Side-chain substitutions in a minibinder against a NUDIX hydrolase

The target is a NUDIX hydrolase from Paenibacillus.

Target sequence: MKEPKWFYLNEMEQPERGIAFVIMVTQFQEKYVIVYNNKRKGWEFPGGTCEPGETPLNAAGRELYEETGAIRFNLEPFGIYKMNENLGMVYYASVDEFNSMSFELPNHEIGGLKLVDALPSGMSFGEMFYTFLDQWTAYPSKGTIQYDMDLTGALLKSKRCCKGETR

Starting binder sequence: SLMEKVRRVLEELGETGDIEEIAEAIAEVIVESMNPEEREEVHILSSEYIKDLFRRLIKEAGISDRLLRKIFRHMVRIVSQMQ

Predicted structure:
């Protein structure tokens, strides 16, 4: 009757293969970062479709930058979600810095960007984003890896000791 | 008068303070100048009020983009600590 939509990373031999989209459960200073989608008329965690030949990691960094202006952030993948016929990699993201010009909303599909202590009711895709947050809360994190988005659009790995990080 | 206070912080700390110390001091001045409704706007990153404030900080107080990013971080922290 019911096929699982959530896949744990340790259940897959090549979890990055066949990933069509990414979603980032995103925080800044212990608040969630959500974006308003003008077409769907709902709040969402940042995310989007992988471009041809793009790794899920690069897509995650690119979408964070494009939708929120994040330029320094920490990422950890924690699961895979099946939406219809497509698989998405789901990341936890902790943003350290936004580009100040990002507040000008460079993506026409995004009608708003805000920080919240808890996800509002009426998020896009029904219970999906609330489920992702529950999955992250229960996830035994192995640690995030810090990245910077440079001026050429390249995602650069940066390894840094961060004390006081919370979930 | 807010921009005058911001410029005073820059003058007093700009030669000896590090960027985080300067950013924190400016953020404190800004948040203290806000009423409760304006403070709630700090969490709305697409807010026209916040964007206008940042344009004024750049244009009228000479705040660099790098310093502004750090000021914003401290503004969010300070407002969050008030609640």
């Amino acid at each position: 009757m019911k096929e699982p939509k959530w896949f744990y990373l340790n259940e897959m031999e090549q979890p990055e293969r066949g990933i069509a989209f990414v979603i980032m459960v995103t925080q800044f200073q212990e608040k969630y970062v959500i974006v308003y989608n003008n077409k769907r008329k709902g709040w969402e965690f940042p995310g989007g479709t992988c471009e041809p030949g793009e790794t899920p990691l690069n897509a995650a960094g690119r979408e964070l930058y494009e939708e929120t202006g994040a330029i320094r952030f920490n990422l950890e993948p924690f699961g895979i979600y099946k939406m219809n016929e497509n698989l998405g990699m789901v990341y936890y993201a902790s943003v350290d810095e936004f580009n100040s010009m990002s507040f000008e909303l460079p993506n026409h599909e995004i009608g708003g960007l805000k920080l919240v202590d808890a996800l509002p009711s009426g998020m896009s895709f029904g219970e999906m984003f609330y489920t992702f947050l529950d999955q992250w809360t229960a996830y035994p994190s192995k640690g995030t890896i810090q990245y910077d988005m440079d001026l050429t659009g390249a995602l650069l790995k940066s390894k840094r000791c961060c004390k006081g990080e919370t979930r | 008068s807010l921009m005058e206070k911001v410029r005073r912080v820059l003058e007093e700390l700009g030669e000896t303070g590090d960027i985080e110390e300067i950013a924190e001091a400016i953020a404190e001045v800004i948040v203290e100048s806000m009423n409760p409704e304006e403070r709630e706007e700090v969490h709305i990153l697409s807010s026209e009020y916040i964007k206008d404030l940042f344009r004024r900080l750049i244009k009228e107080a000479g705040i660099s983009d790098r310093l502004l990013r750090k000021i914003f971080r401290h503004m969010v922290r300070i407002v969050s600590q008030m609640q």

Every structure and every effect on binding described here is a computed prediction, not a measurement.

1. The first candidate combines F54M in binder helix 4 with V76L in helix 5. In the starting design, Phe54 rests against the target's Phe103, and Val76 touches the target's Phe28, Gln29 and Leu115. Predicted affinity after these substitutions stands below that of the starting design. The candidate cannot be placed reliably on the target, so there are no new contacts to interpret, and either change could be responsible. Neither is kept.

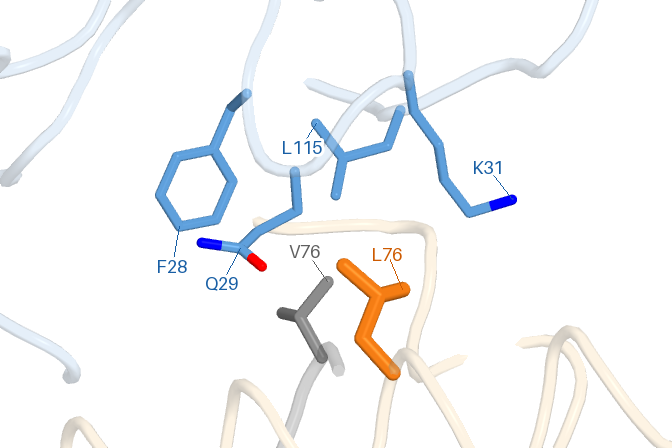
V76L beside target Phe28, Gln29, Lys31 and Leu115, with the old side chain in gray, the new one in orange and target residues in blue. In every panel, a dashed line is a polar contact in that particular model; the text goes by what most predictions agree on, which may be fewer bonds.

2. F54M is now made alone, putting a flexible methionine where the binder's ring meets target Phe103. With this substitution, the binder is predicted to bind the target worse. Its placement is again uncertain. Methionine is hydrophobic too, so the result suggests that the flat, rigid shape of phenylalanine matters here. The starting design remains the best design so far.

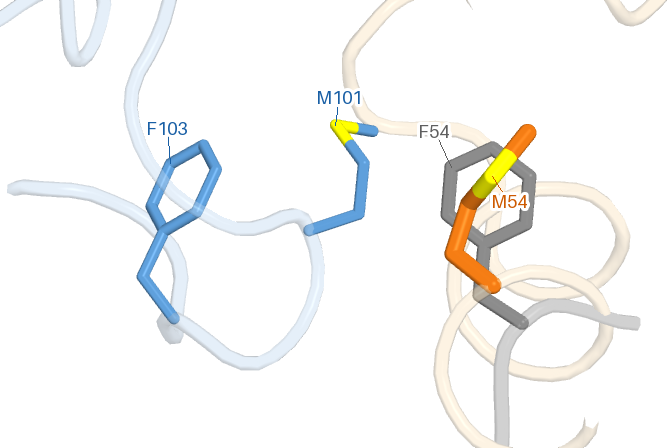
F54M with target Met101 and Phe103.

3. H43F changes a residue in binder helix 3. The histidine lies against target Lys31 and Leu115, and its backbone forms a hydrogen bond with the backbone of Leu115. Adding H43F is expected to make binding much tighter. Phe43 keeps the same partners and the same hydrogen bond, so the gain probably comes from better packing: a larger, nonpolar ring suits both the leucine and the hydrocarbon stretch of the lysine. H43F is carried forward.

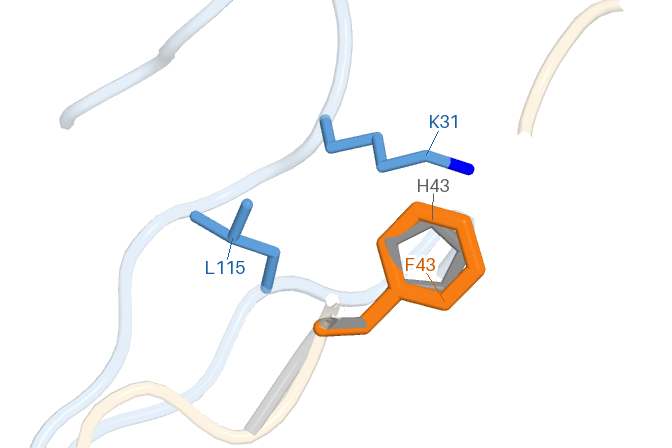
H43F with target Lys31 and Leu115.

4. R69A and F72Y both fall in binder helix 5. Arg69 contacts target Ile71 and Phe98 and forms a salt bridge with Glu97, while Phe72 sits among target Phe28, Phe98 and Phe103. Against the best design so far, the pair is predicted to yield a better binder. Ala69 only grazes Glu97 and Phe98, and Tyr72 keeps the same aromatic neighbors. The salt bridge appears dispensable in this combination, but neither substitution can be credited separately. Both are carried forward.

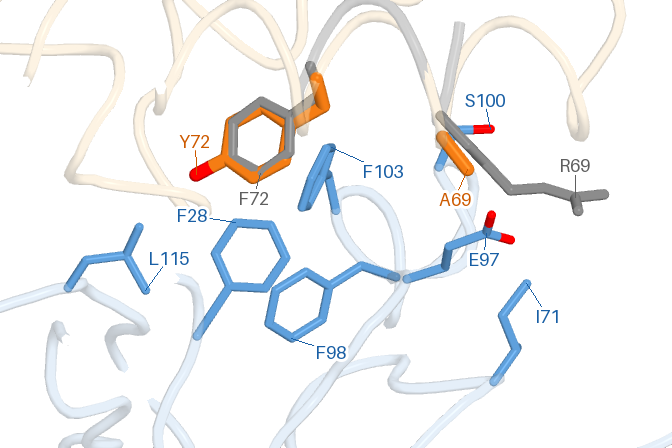
R69A and F72Y with target Phe28, Ile71, Glu97, Phe98 and Phe103.

5. L45V shortens a side chain in the binder loop between helices 3 and 4. Leu45 nestles among target Phe98, Phe103, Leu113, Lys114 and Leu115, and shares a backbone hydrogen bond with Leu113. Computed affinity after L45V falls far below that of the best design so far. No dependable bound arrangement emerges. Valine is shorter and branches next to the backbone, so it probably cannot fill this largely hydrophobic site. Leu45 stays.

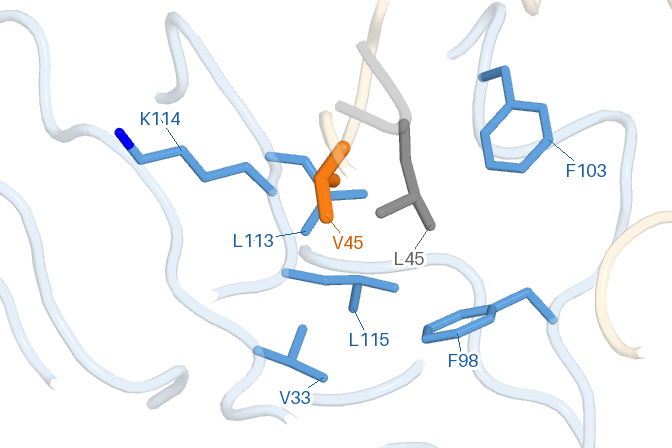
L45V laid onto the earlier design's pose, with target Val33, Phe98, Phe103, Leu113, Lys114 and Leu115.

6. F43E puts a negative charge where the binder's Phe43 leans on target Lys31 and Leu115. If this substitution is made, the binder is predicted to bind much worse. Glu43 retains both contacts and the backbone hydrogen bond, and it even adds a salt bridge to Lys31. That pairing probably does not repay the loss of the ring and the cost of drawing a carboxylate out of water. Phe43 is retained.

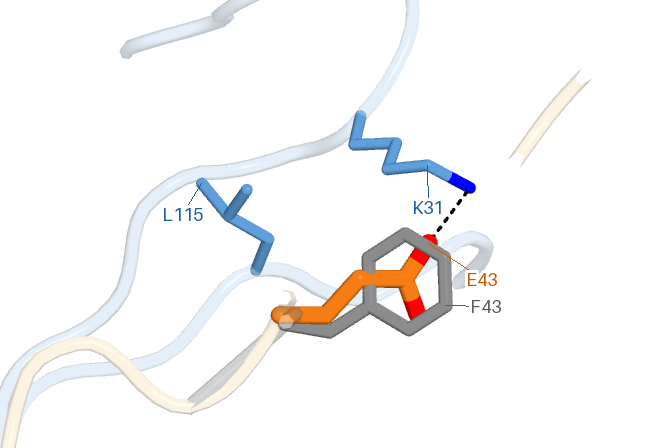
F43E with target Lys31 and Leu115.

7. I44Q makes a binder loop residue polar. The original isoleucine only brushes target Leu113 and Lys114. Adding I44Q is expected to make binding much weaker. Gln44 settles against Lys114, the binder's Leu45 loses its contact with that lysine, and the binder's Arg73 gains packing against target Gln29. These small shifts do not clearly explain so large a loss, and the substitution is dropped.

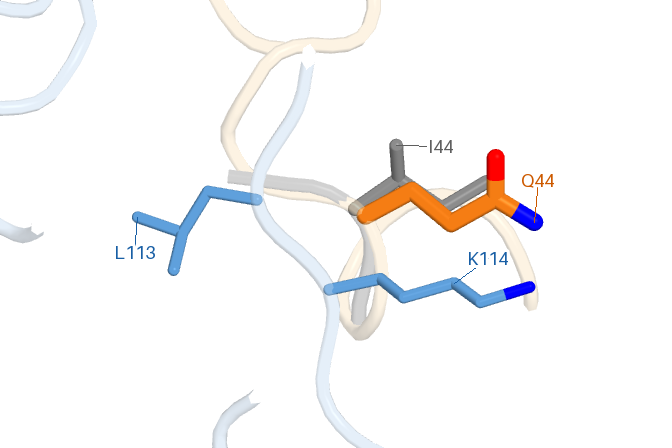
I44Q with target Leu113 and Lys114.

8. F43I exchanges the binder ring that touches target Lys31 and Leu115 for a branched aliphatic side chain. Against the best design so far, it is predicted to leave a far poorer binder. The modelled complex is too uncertain for its contacts to be read. Taken with the histidine and glutamate results, this suggests that position 43 needs a side chain that is both aromatic and nonpolar. Phenylalanine stays.

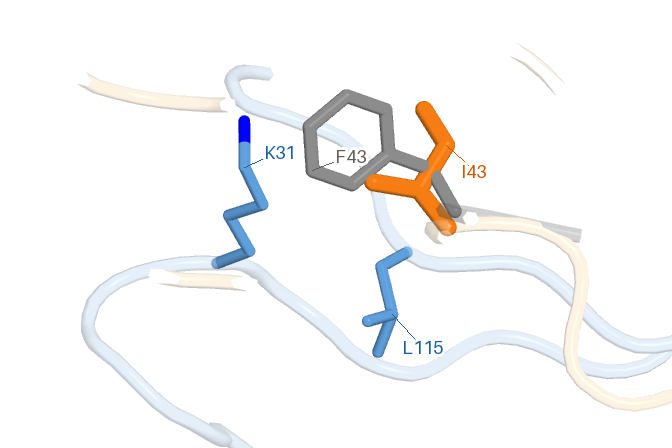
F43I with target Lys31 and Leu115.

9. R55S, in binder helix 4, replaces an arginine that forms a salt bridge with target Glu104. Predicted affinity after R55S stands about level with that of the best design so far. Ser55 makes no lasting contact with the target, so the bridge seems to contribute little, as is common when water competes for the charges. The substitution is not carried forward.

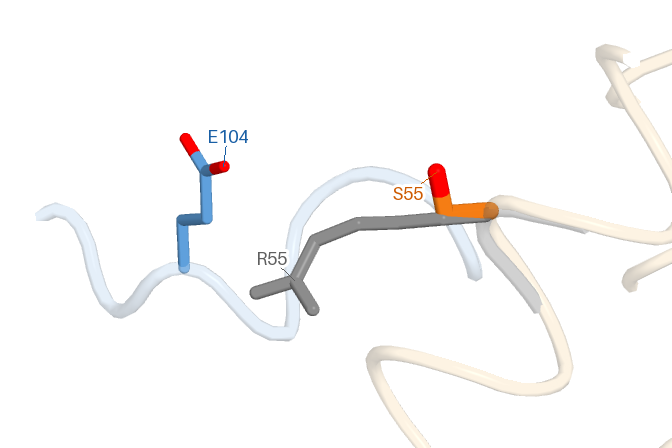
R55S with target Glu104.

10. This candidate pairs D65H with A69R in binder helix 5. Asp65 lightly touches target Asn99 and Met101, and Ala69 just reaches target Glu97 and Phe98. If both substitutions are made, the binder is predicted to bind far worse. His65 forms a hydrogen bond with target Ser100 and rests on Met101, while Arg69 regains target Ile71 and the salt bridge to Glu97. The binder's Tyr72, however, loses contact with Phe98. The larger side chains may disturb the aromatic packing nearby, though their effects cannot be separated. Neither is kept.

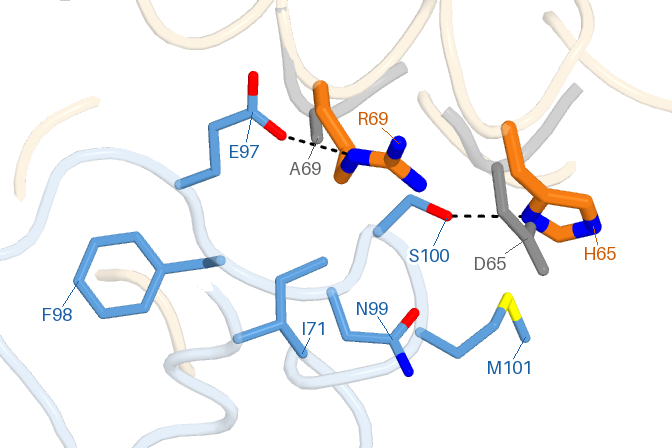
D65H and A69R with target Ile71, Glu97, Phe98, Asn99, Ser100 and Met101.

11. A69M lengthens the binder's small side chain at the edge of target Glu97 and Phe98 without adding charge. Adding A69M is expected to weaken binding greatly. Met69 lies along target Phe98, Asn99 and Ser100, but the binder's Leu45 loses target Lys114 and Leu115, and its Lys70 loses a salt bridge to Glu97. A long side chain here may make its own contacts by shifting the binder away from others, which would also fit the results with arginine. Ala69 stays.

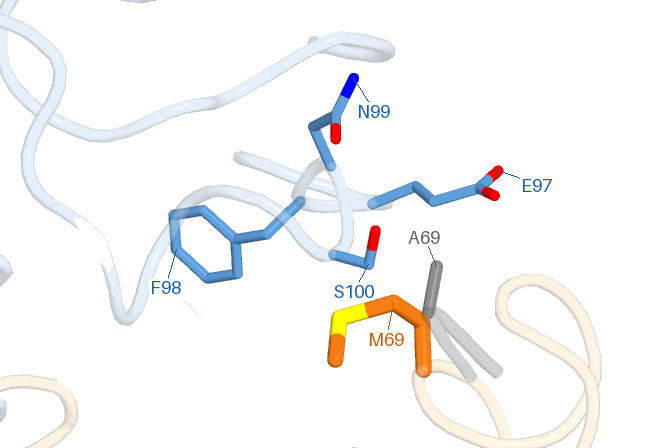
A69M with target Glu97, Phe98, Asn99 and Ser100.

12. V76S and S80E alter the later part of binder helix 5. Val76 sits against target Phe28, Gln29 and Leu115, while Ser80 scarcely meets target Lys31. Against the best design so far, the pair is predicted to give a much poorer binder. Ser76 keeps Phe28 and forms a hydrogen bond with Gln29, but no longer reaches Leu115. Glu80 forms a salt bridge with Lys31 while coming close to the like charge of target Asp117. Lost hydrophobic packing, repulsion or both could be responsible, and the pair is discarded.

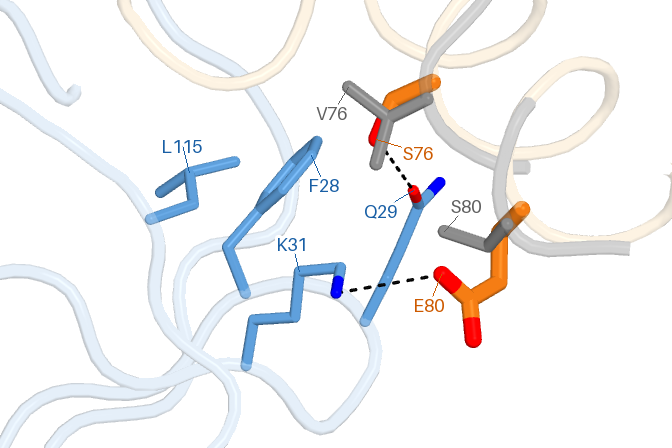
V76S and S80E with target Phe28, Gln29, Lys31 and Leu115.

13. D65M places a hydrophobic side chain where the binder's aspartate skims target Asn99 and Met101. Modelled affinity after D65M lies far below that of the best design so far. The binder has no well-defined position on the target, and the faint contacts of Asp65 do not explain why. Its short length or negative charge may matter, which would also fit the candidate containing His65. Asp65 is retained.

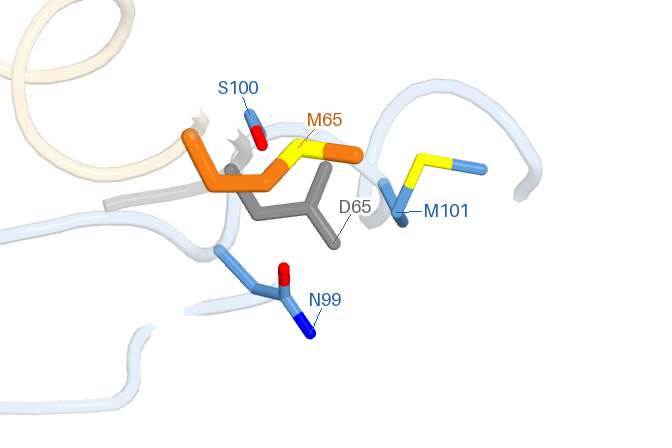
D65M with target Asn99, Ser100 and Met101.

14. R73T puts a short, neutral residue into binder helix 5. Arg73 leans on target Phe28 and makes a backbone hydrogen bond to target Gln29. If R73T is made, the binder is predicted to bind better. Thr73 preserves both interactions, while the binder's Tyr72 loses its contact with Phe28. The contacts alone do not account for the gain, but threonine may do the same job with less flexibility to give up on binding. R73T is carried forward.

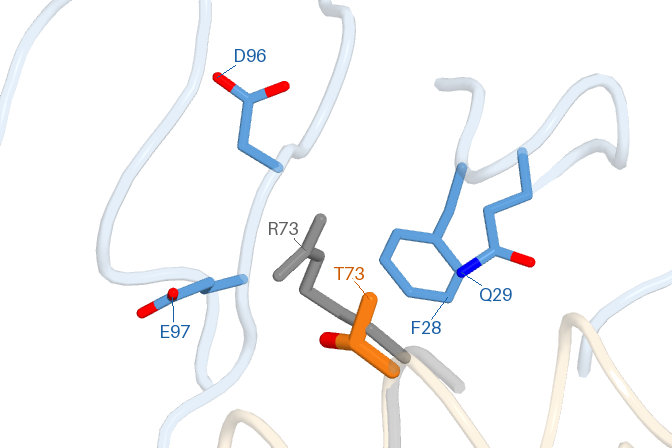
R73T with target Phe28, Gln29, Asp96 and Glu97.

15. I44Q is now made in the design containing Thr73, where the binder's Ile44 still has only glancing contact with target Leu113 and Lys114. Adding it is expected to make binding weaker. This time Gln44 touches those residues as faintly as isoleucine does, so the contacts offer no explanation. A loss in both backgrounds suggests that isoleucine may support the shape of the binder's own loop. Ile44 stays.

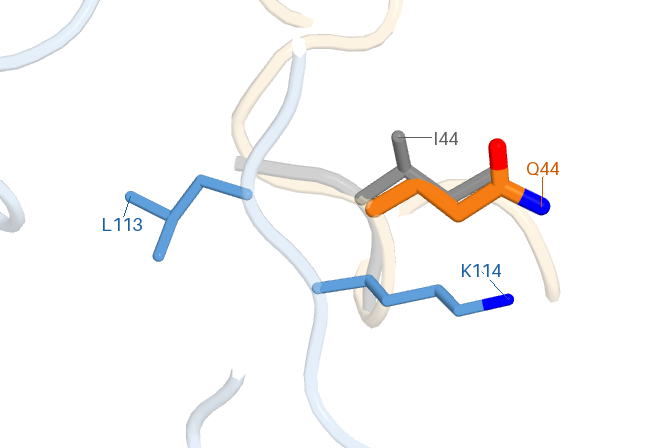
I44Q with target Leu113 and Lys114.

16. S46T in the binder loop is combined with Y72F in helix 5. Ser46 fits against target Gly112 and Leu113, and both its backbone and its side chain form hydrogen bonds with the Leu113 backbone. Tyr72 contacts target Phe98 and Phe103. Against the best design so far, the pair is predicted to leave a poorer binder. Thr46 keeps the packing but loses the hydrogen bonds, while Phe72 keeps both aromatic partners. The lost bonds are a plausible cause, although removing the tyrosine hydroxyl may also contribute. Neither substitution is kept.

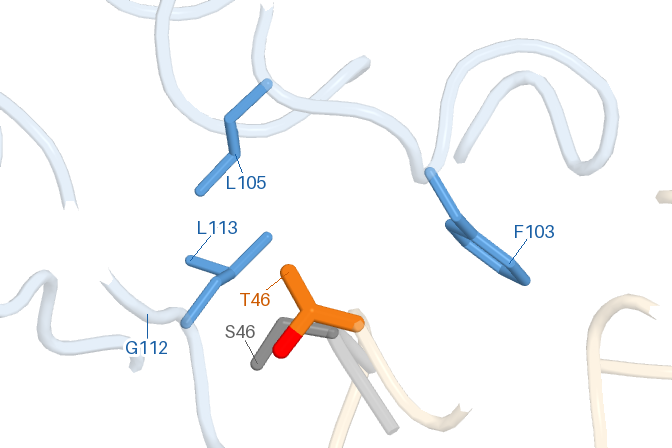
S46T with target Phe103, Leu105, Gly112 and Leu113.

The best design overall is candidate 14, which carries H43F, R69A, F72Y and R73T. It is predicted to bind far better than the starting design, and its interface is modelled with confidence.

Final binder sequence: SLMEKVRRVLEELGETGDIEEIAEAIAEVIVESMNPEEREEVFILSSEYIKDLFRRLIKEAGISDRLLAKIYTHMVRIVSQMQ

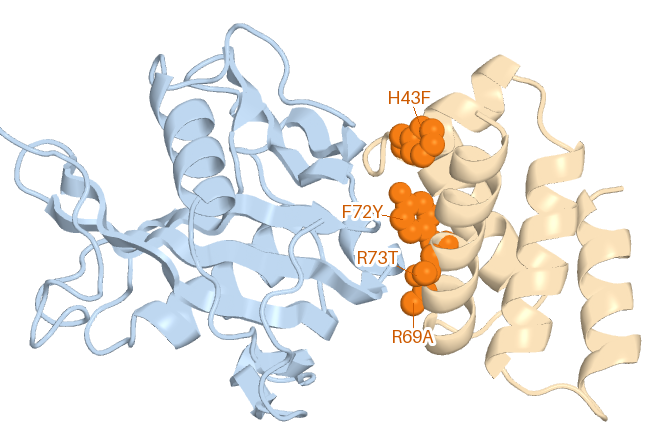
The whole final complex, with the target in pale blue, the binder in pale orange and the side chains that differ from the start as orange spheres.

Against this target, the predictions favor a binder that covers the hydrophobic surface formed by Phe28, Phe98, Phe103, Leu113 and Leu115 and pairs its backbone with the strand carrying those leucines. Binder positions 43 to 46 provide that pairing and much of the packing. The preferred residues are a nonpolar aromatic at 43, isoleucine over glutamine at 44, and leucine with its full reach at 45. Serine at 46 supplies a hydroxyl for the target backbone, though the evidence for it comes from a paired change.

On the binder's helices, the predictions favor phenylalanine at 54 against target Phe103, aspartate at 65, a small residue at 69, and threonine over arginine at 73. Paired changes also support tyrosine at 72 against target Phe98 and Phe103, and valine at 76 against target Phe28 and Leu115.

The predictions argue against long side chains at binder position 69 and against trading hydrophobic packing for charge pairs. The salt bridge to target Glu104 appears dispensable, and the candidates that add one to target Lys31 or Glu97 all have much weaker predicted binding. A new contact therefore has to be weighed against the packing it replaces or disturbs.